Mutating a nanobody against a sigma 54 modulation/S30EA-like ribosomal protein

A surface that mixes nonpolar side chains with exposed backbone poses two chemical problems at once. A binder has to cover the greasy parts closely, and it has to replace the hydrogen bonds that polar groups lose when water is pushed aside. The target here, a sigma 54 modulation/S30EA-like ribosomal protein from Acidimicrobiales, offered such a surface near the start of its chain, where a short strand, a loop and helical segments meet.

Target sequence: MTDHPPIVAEALTVHGTLYPDEYAALIEHWSKLDHRLRSFDRHSIGLDLHVHDRDTSSQRVILEATIPGFAPFVAKDDSRDLGASLNHVRDEMIRQLGDAKNKTEPRNNRRLRRTARRSSPDA

Starting nanobody sequence: EVQLVESGGGLVQPGRSLTLSCAASGSTYGLKFIGWYRQAPGKQRELVAAISRRGTEYADSVKGRFTISRDNAKNSIYLQMNSLRPEDTALYYCARGYGPGPNAPYWGQGTQVTVSS

Every structure and outcome below came from computation, and none from experiment. Residues are numbered sequentially along each chain, without an antibody numbering scheme. All mutations were in the nanobody, whose binding loops are CDR1, CDR2 and CDR3, and each variant was made from and compared with the best design so far.

1. G30I/A104S/P105A was predicted to bind better and became the best design so far. In CDR1, G30 had grazed target Y23, whereas the larger I30 lay lightly against target A9 and E10. In CDR3, S104 added a hydroxyl and a hydrogen bond to the target G16 backbone, while A105 loosened the packing on target P20. The nanobody shifted, losing its R54 salt bridge to target D48 but gaining bonds from K32 to the backbone of target E10 and L12, and from Y98 to that of target L18. These bonds may have outweighed the losses, though no single mutation can be credited.

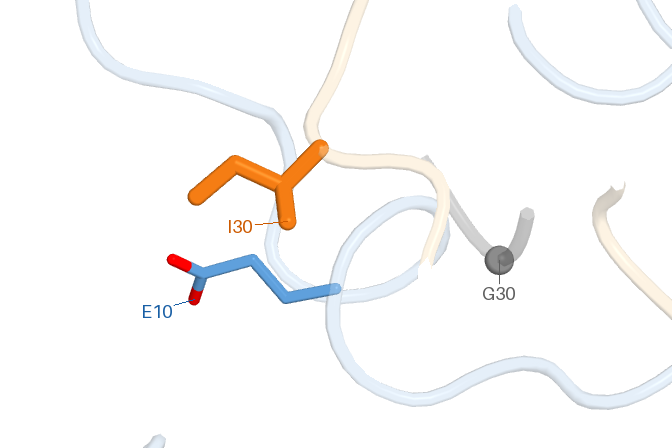
G30I near target E10, superimposed in the new pose, with the old residue gray, the new one orange and the target blue. The close-ups each come from a single predicted structure, whose polar contacts are dashed; the discussion ignores those that don't recur across predictions.

2. Y98H/Y106T was expected to be a much weaker binder. Nanobody Y98 had nestled among target V14, L18, P20 and Y23, and Y106 had rested on target P20 and bonded to its backbone. The variant could not be placed reliably, perhaps because the smaller histidine and threonine covered too little of this nonpolar patch.

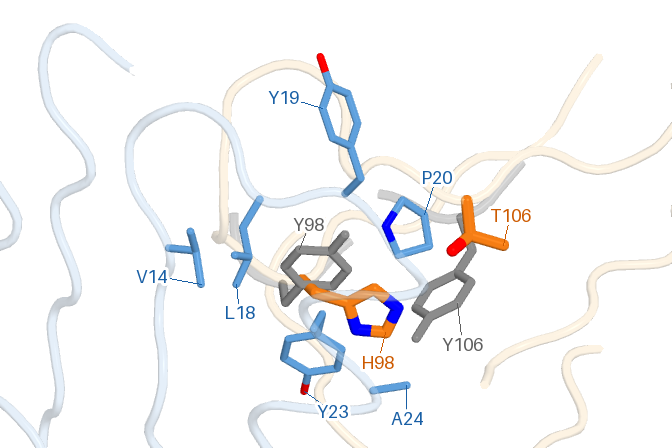
Y98H/Y106T overlaid on the earlier pose, with target V14, L18, P20 and Y23.

3. For Y29F/P100T/Y106D, the predicted effect was strongly negative. Nanobody Y29 had packed against target P5 and I27, while P100 had only skimmed the target strand. No dependable complex emerged. Aspartate at 106 removed an aromatic ring from target P20 and may have been repelled by target D21, although the lost hydroxyl at 29 or a looser CDR3 could also have mattered.

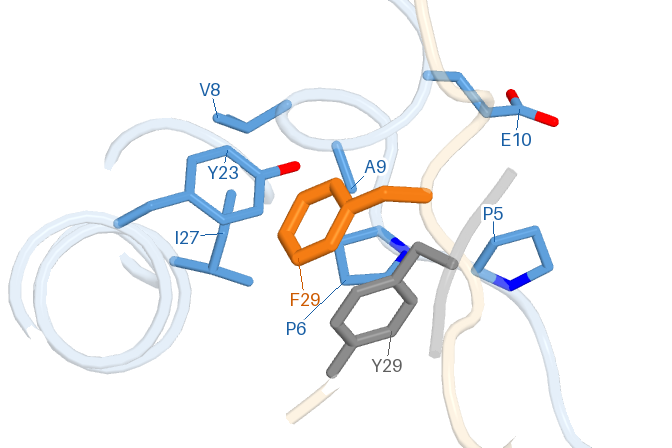
Y29F overlaid on the earlier pose, with target P5, P6, Y23 and I27.

4. F33N/A105N was far inferior by the score. Nanobody F33 had leaned on target T13, and A105 had brushed target P20. Both nonpolar groups became amides, which are costly to bury without hydrogen-bond partners. That explanation remained an inference, since the new binding geometry was uncertain.

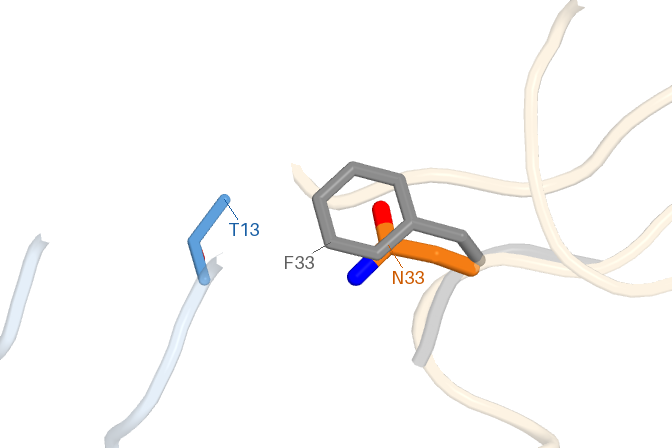
F33N overlaid on the earlier pose, beside target T13.

5. F33Y/Y98R/N103Q was predicted to bind much worse. It added a hydroxyl to the ring beside target T13, put a flexible cation in place of the ring on the nonpolar patch, and lengthened a side chain that had packed on target T17 and Y19. Arginine was the most drastic chemical change, but without a trustworthy pose the cause stayed open.

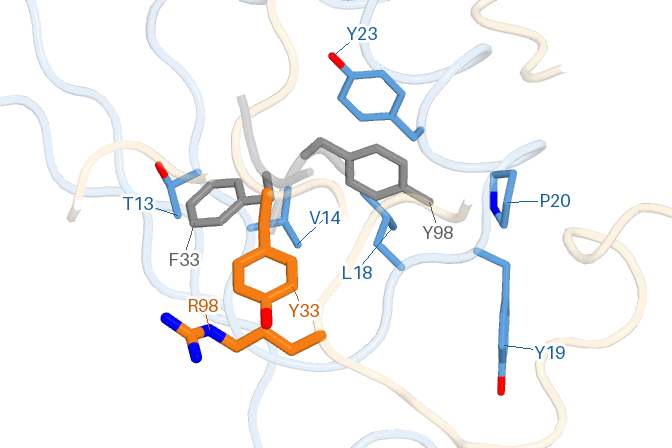
Y98R and F33Y overlaid on the earlier pose, with target T13, V14, L18, P20 and Y23.

6. The predicted effect of F33Y/Y98F was neutral, and it was not carried forward. F98 kept the packing on target V14, L18, P20 and Y23 and the backbone pairing with V14, but lacked tyrosine's bonds to the L18 and Y19 backbone. Y33 left target T13, and nanobody K32 and S104 lost their hydrogen bonds. In exchange, I30 reached target A24 and R53 bonded to the target I45 backbone. The ring at 98 thus seemed to matter more than its hydroxyl, and F33Y alone was unlikely to explain variant 5.

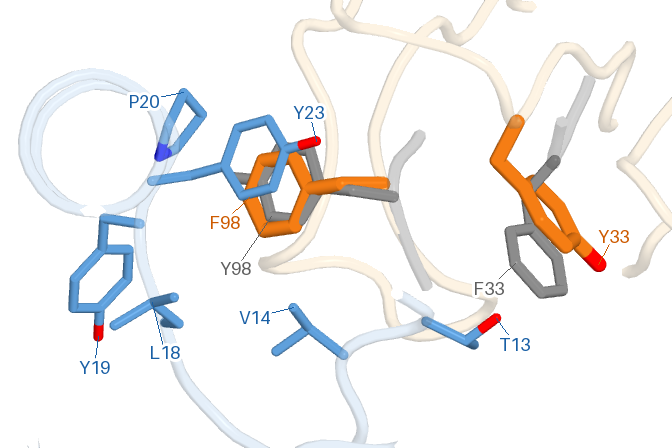
Y98F and F33Y with target T13, V14, L18, P20 and Y23.

7. G99N/N103P/A105V was expected to be a far weaker binder. G99 and A105 had made only glancing contacts, but N103 had paired its backbone with that of target L18. Proline lacks a backbone NH and restricts loop shape, so it may have disrupted this pairing. The prediction gave no reliable arrangement in which to check.

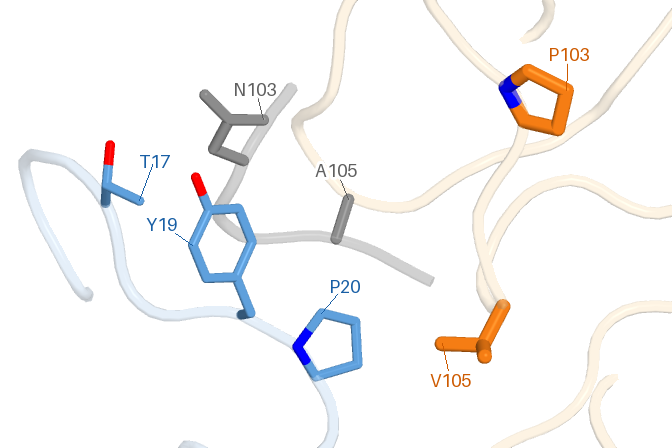
N103P and A105V overlaid on the earlier pose, with target T17, Y19 and P20.

8. S104G/A105P had a large negative predicted effect. Glycine removed the hydroxyl at 104, where serine had bonded to the target G16 backbone, and proline returned to the position beside target P20. The complex was poorly defined. Because the starting design had accommodated P105, the lost serine or the altered flexibility of a glycine-proline pair seemed likelier causes than proline alone.

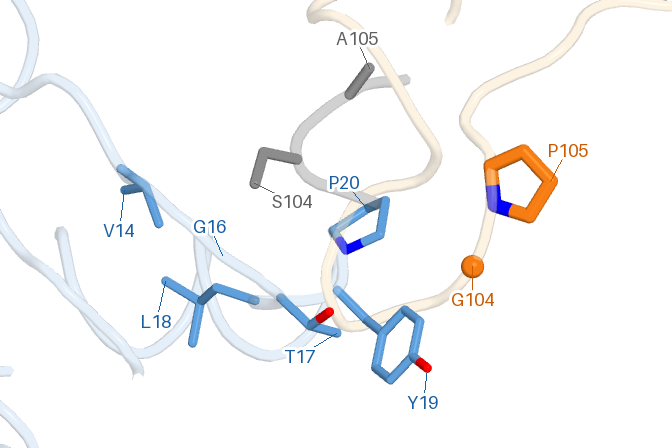
S104G/A105P overlaid on the earlier pose, with target G16, T17, L18 and P20.

9. R53K/G99N/A105V was superior by the score and became the best design so far. N99 bonded to the target V14 backbone, which glycine had no side chain to do. K53 made no lasting contact where arginine had grazed target E10 and A11, and V105 still only brushed target P20. As the pose moved, I30 settled on target A24 and I27 and Y106 bonded to target D21, while K32 lost its bonds and Y98 lost its backbone pairing with target V14. Two of these mutations had appeared in variant 7, which cast further suspicion on N103P there, although R53K also differed.

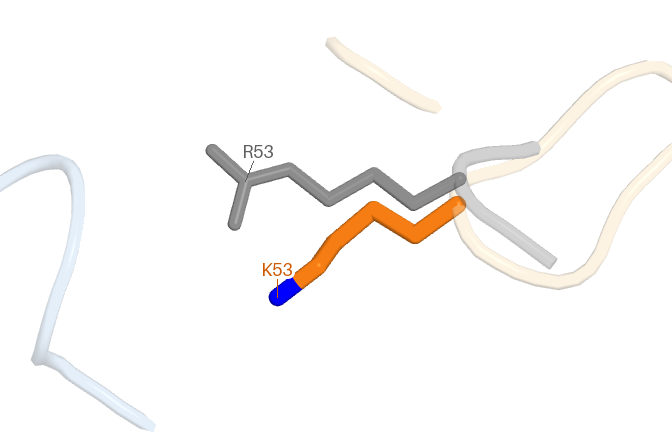
R53K superimposed in the new pose, with no target residue close enough to draw.

10. N99Q/N103D was expected to be a stronger binder and took over as the best design so far. Longer by one methylene, Q99 kept the bond to the target V14 backbone and now packed on that residue too. N103 had rested on target Y19, and D103 added packing and a hydrogen bond with target T17, plausibly because a carboxylate is a good acceptor for a threonine hydroxyl. Nanobody K32 also gained a bond to the target A9 backbone. Either mutation, or both, could have supplied the gain.

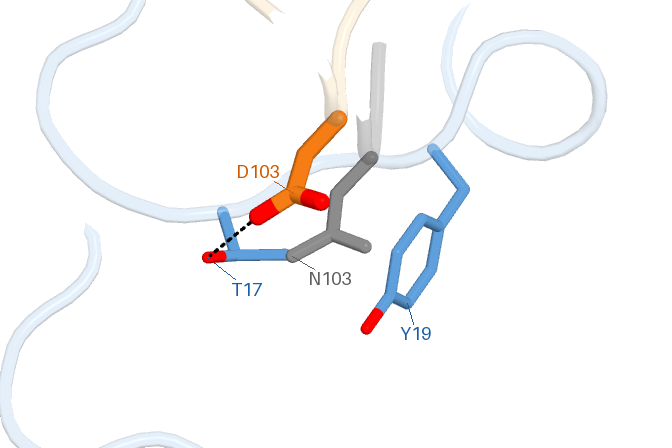
N103D with target T17 and Y19.

11. Q99F/D103Y/S104W was predicted to bind far worse. Three bulky aromatics replaced polar residues, two of which had been bonded to target V14 and T17, while S104 had lightly touched target L18 and P20. No convincing pose was found. Crowding and lost hydrogen bonds along the target's strand and loop were both plausible causes.

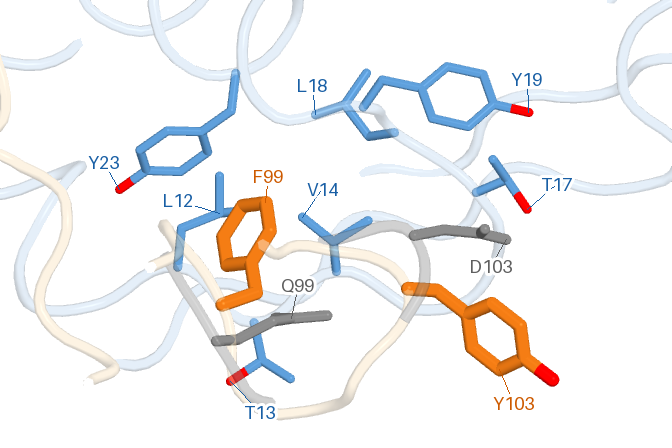
Q99F and D103Y overlaid on the earlier pose, with target T13, V14, T17 and Y19.

12. By the score, S27W/D103S/Y106H was greatly inferior. Position 27 stayed off the target. S103 only skimmed the target loop, without aspartate's bond to T17, and H106 kept the bond to target D21 and the packing on P20 but no longer packed on D21. Nanobody K32 also let go of target A9. The smaller CDR3 side chains apparently thinned the interface, and tryptophan added no steady contact in return.

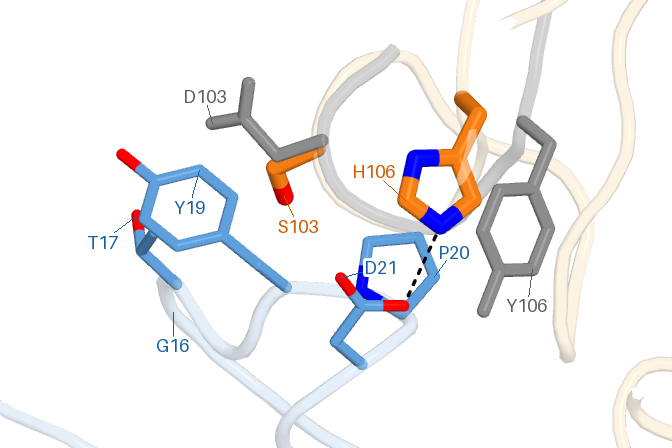
D103S and Y106H with target T17, Y19, P20 and D21.

13. With K53R/D103P/V105A, the predicted effect was sharply negative. The changes at 53 and 105 restored residues tolerated earlier, at positions only marginally touching target E10 and P20. Proline, by contrast, removed the carboxylate beside target T17 and constrained the loop. As in variant 7 it was the likeliest cause, though the variant's placement was too uncertain to confirm this.

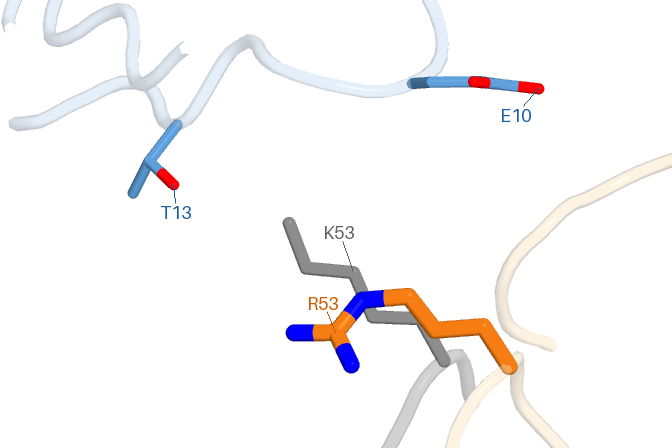
K53R overlaid on the earlier pose, with target E10 and T13.

14. I30T/Y98R was expected to be a much weaker binder. Nanobody I30 had covered target Y23, A24 and I27 on the helix, next to the patch occupied by Y98. Both mutations put more polar groups at this nonpolar surface. As with the earlier arginine at 98, no credible complex resulted, although neither variant tested that change alone.

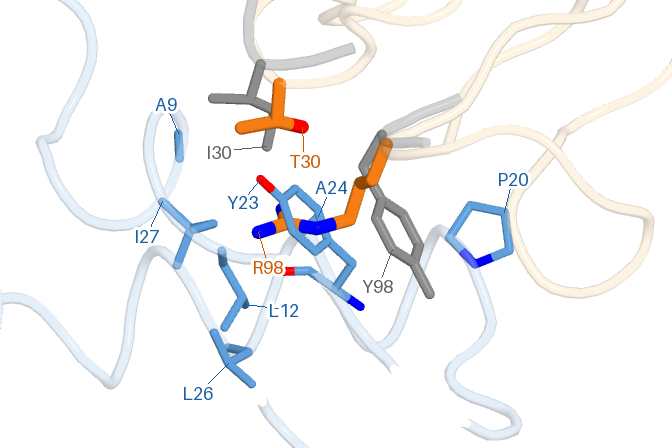
Y98R and I30T overlaid on the earlier pose, with target P20, Y23, A24 and I27.

15. Y29P/I30V/S104A came out far inferior by the score. P29 lost tyrosine's contact with target P6, and the shorter V30 sat on target P20 and Y23, away from A24 and I27. In the shifted pose, nanobody Y98 no longer packed on target P20 or Y23. New contacts, including an A104 backbone bond to target T17 and L31 against target P20, apparently did not make up for the displaced ring.

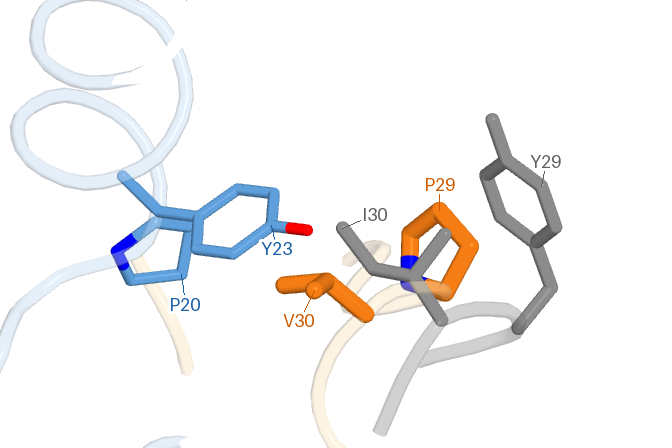
I30V and Y29P superimposed in the new pose, with target P20 and Y23.

16. Y29P/S104T/Y106N was predicted to bind much worse. P29 again left target P6, T104 made the same faint contacts as serine, and N106 stayed on target P20 but lost D21. Nanobody I30 also came off target Y23 and A24, and Y98 off P20. Both variants with P29 disturbed the packing at position 30, suggesting that proline reshaped CDR1, though it was never tested alone.

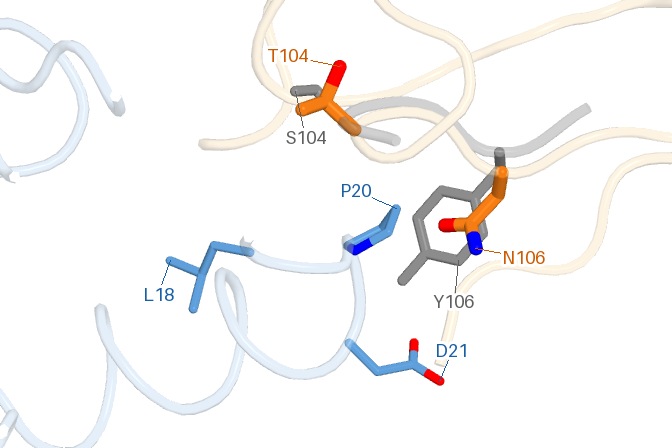
Y106N and S104T with target L18, P20 and D21.

The best design overall was variant 10, which carried G30I/R53K/G99Q/N103D/A104S/P105V relative to the start. It was predicted to bind far better than the starting nanobody, and its interface was modelled with confidence.

Final nanobody sequence: EVQLVESGGGLVQPGRSLTLSCAASGSTYILKFIGWYRQAPGKQRELVAAISKRGTEYADSVKGRFTISRDNAKNSIYLQMNSLRPEDTALYYCARGYQPGPDSVYWGQGTQVTVSS

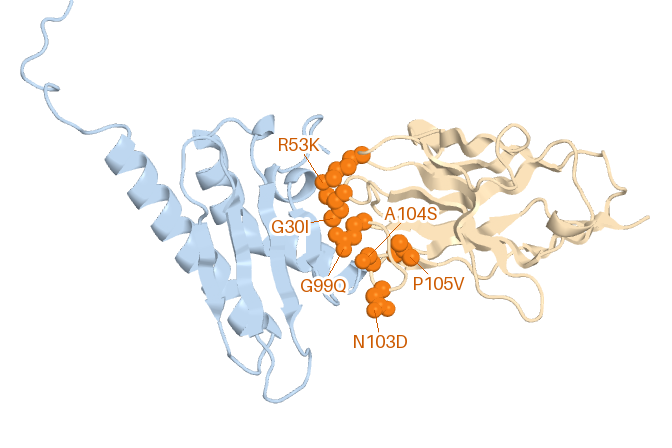
The final complex, with the target pale blue, the nanobody pale orange and the side chains that differ from the start as orange spheres.

The predictions favored a binder with a nonpolar center and a hydrogen-bonding rim. At the center, position 98 suited tyrosine or phenylalanine against target V14, L18, P20 and Y23. Isoleucine at 30 covered the adjoining helix, and tyrosine at 29 met target P6. Around the rim, the favored groups were a glutamine amide at 99 for the target V14 backbone, an aspartate at 103 for target T17, a lysine at 32 for the target A9 and E10 backbone, and a tyrosine at 106 for target P20 and D21. Positions 53 and 105 contributed little direct contact. With the caveat that mutations always came in groups, the predictions disfavored arginine or histidine at 98, smaller residues at 106, proline at 29 or 103, and bulky aromatics across 99, 103 and 104.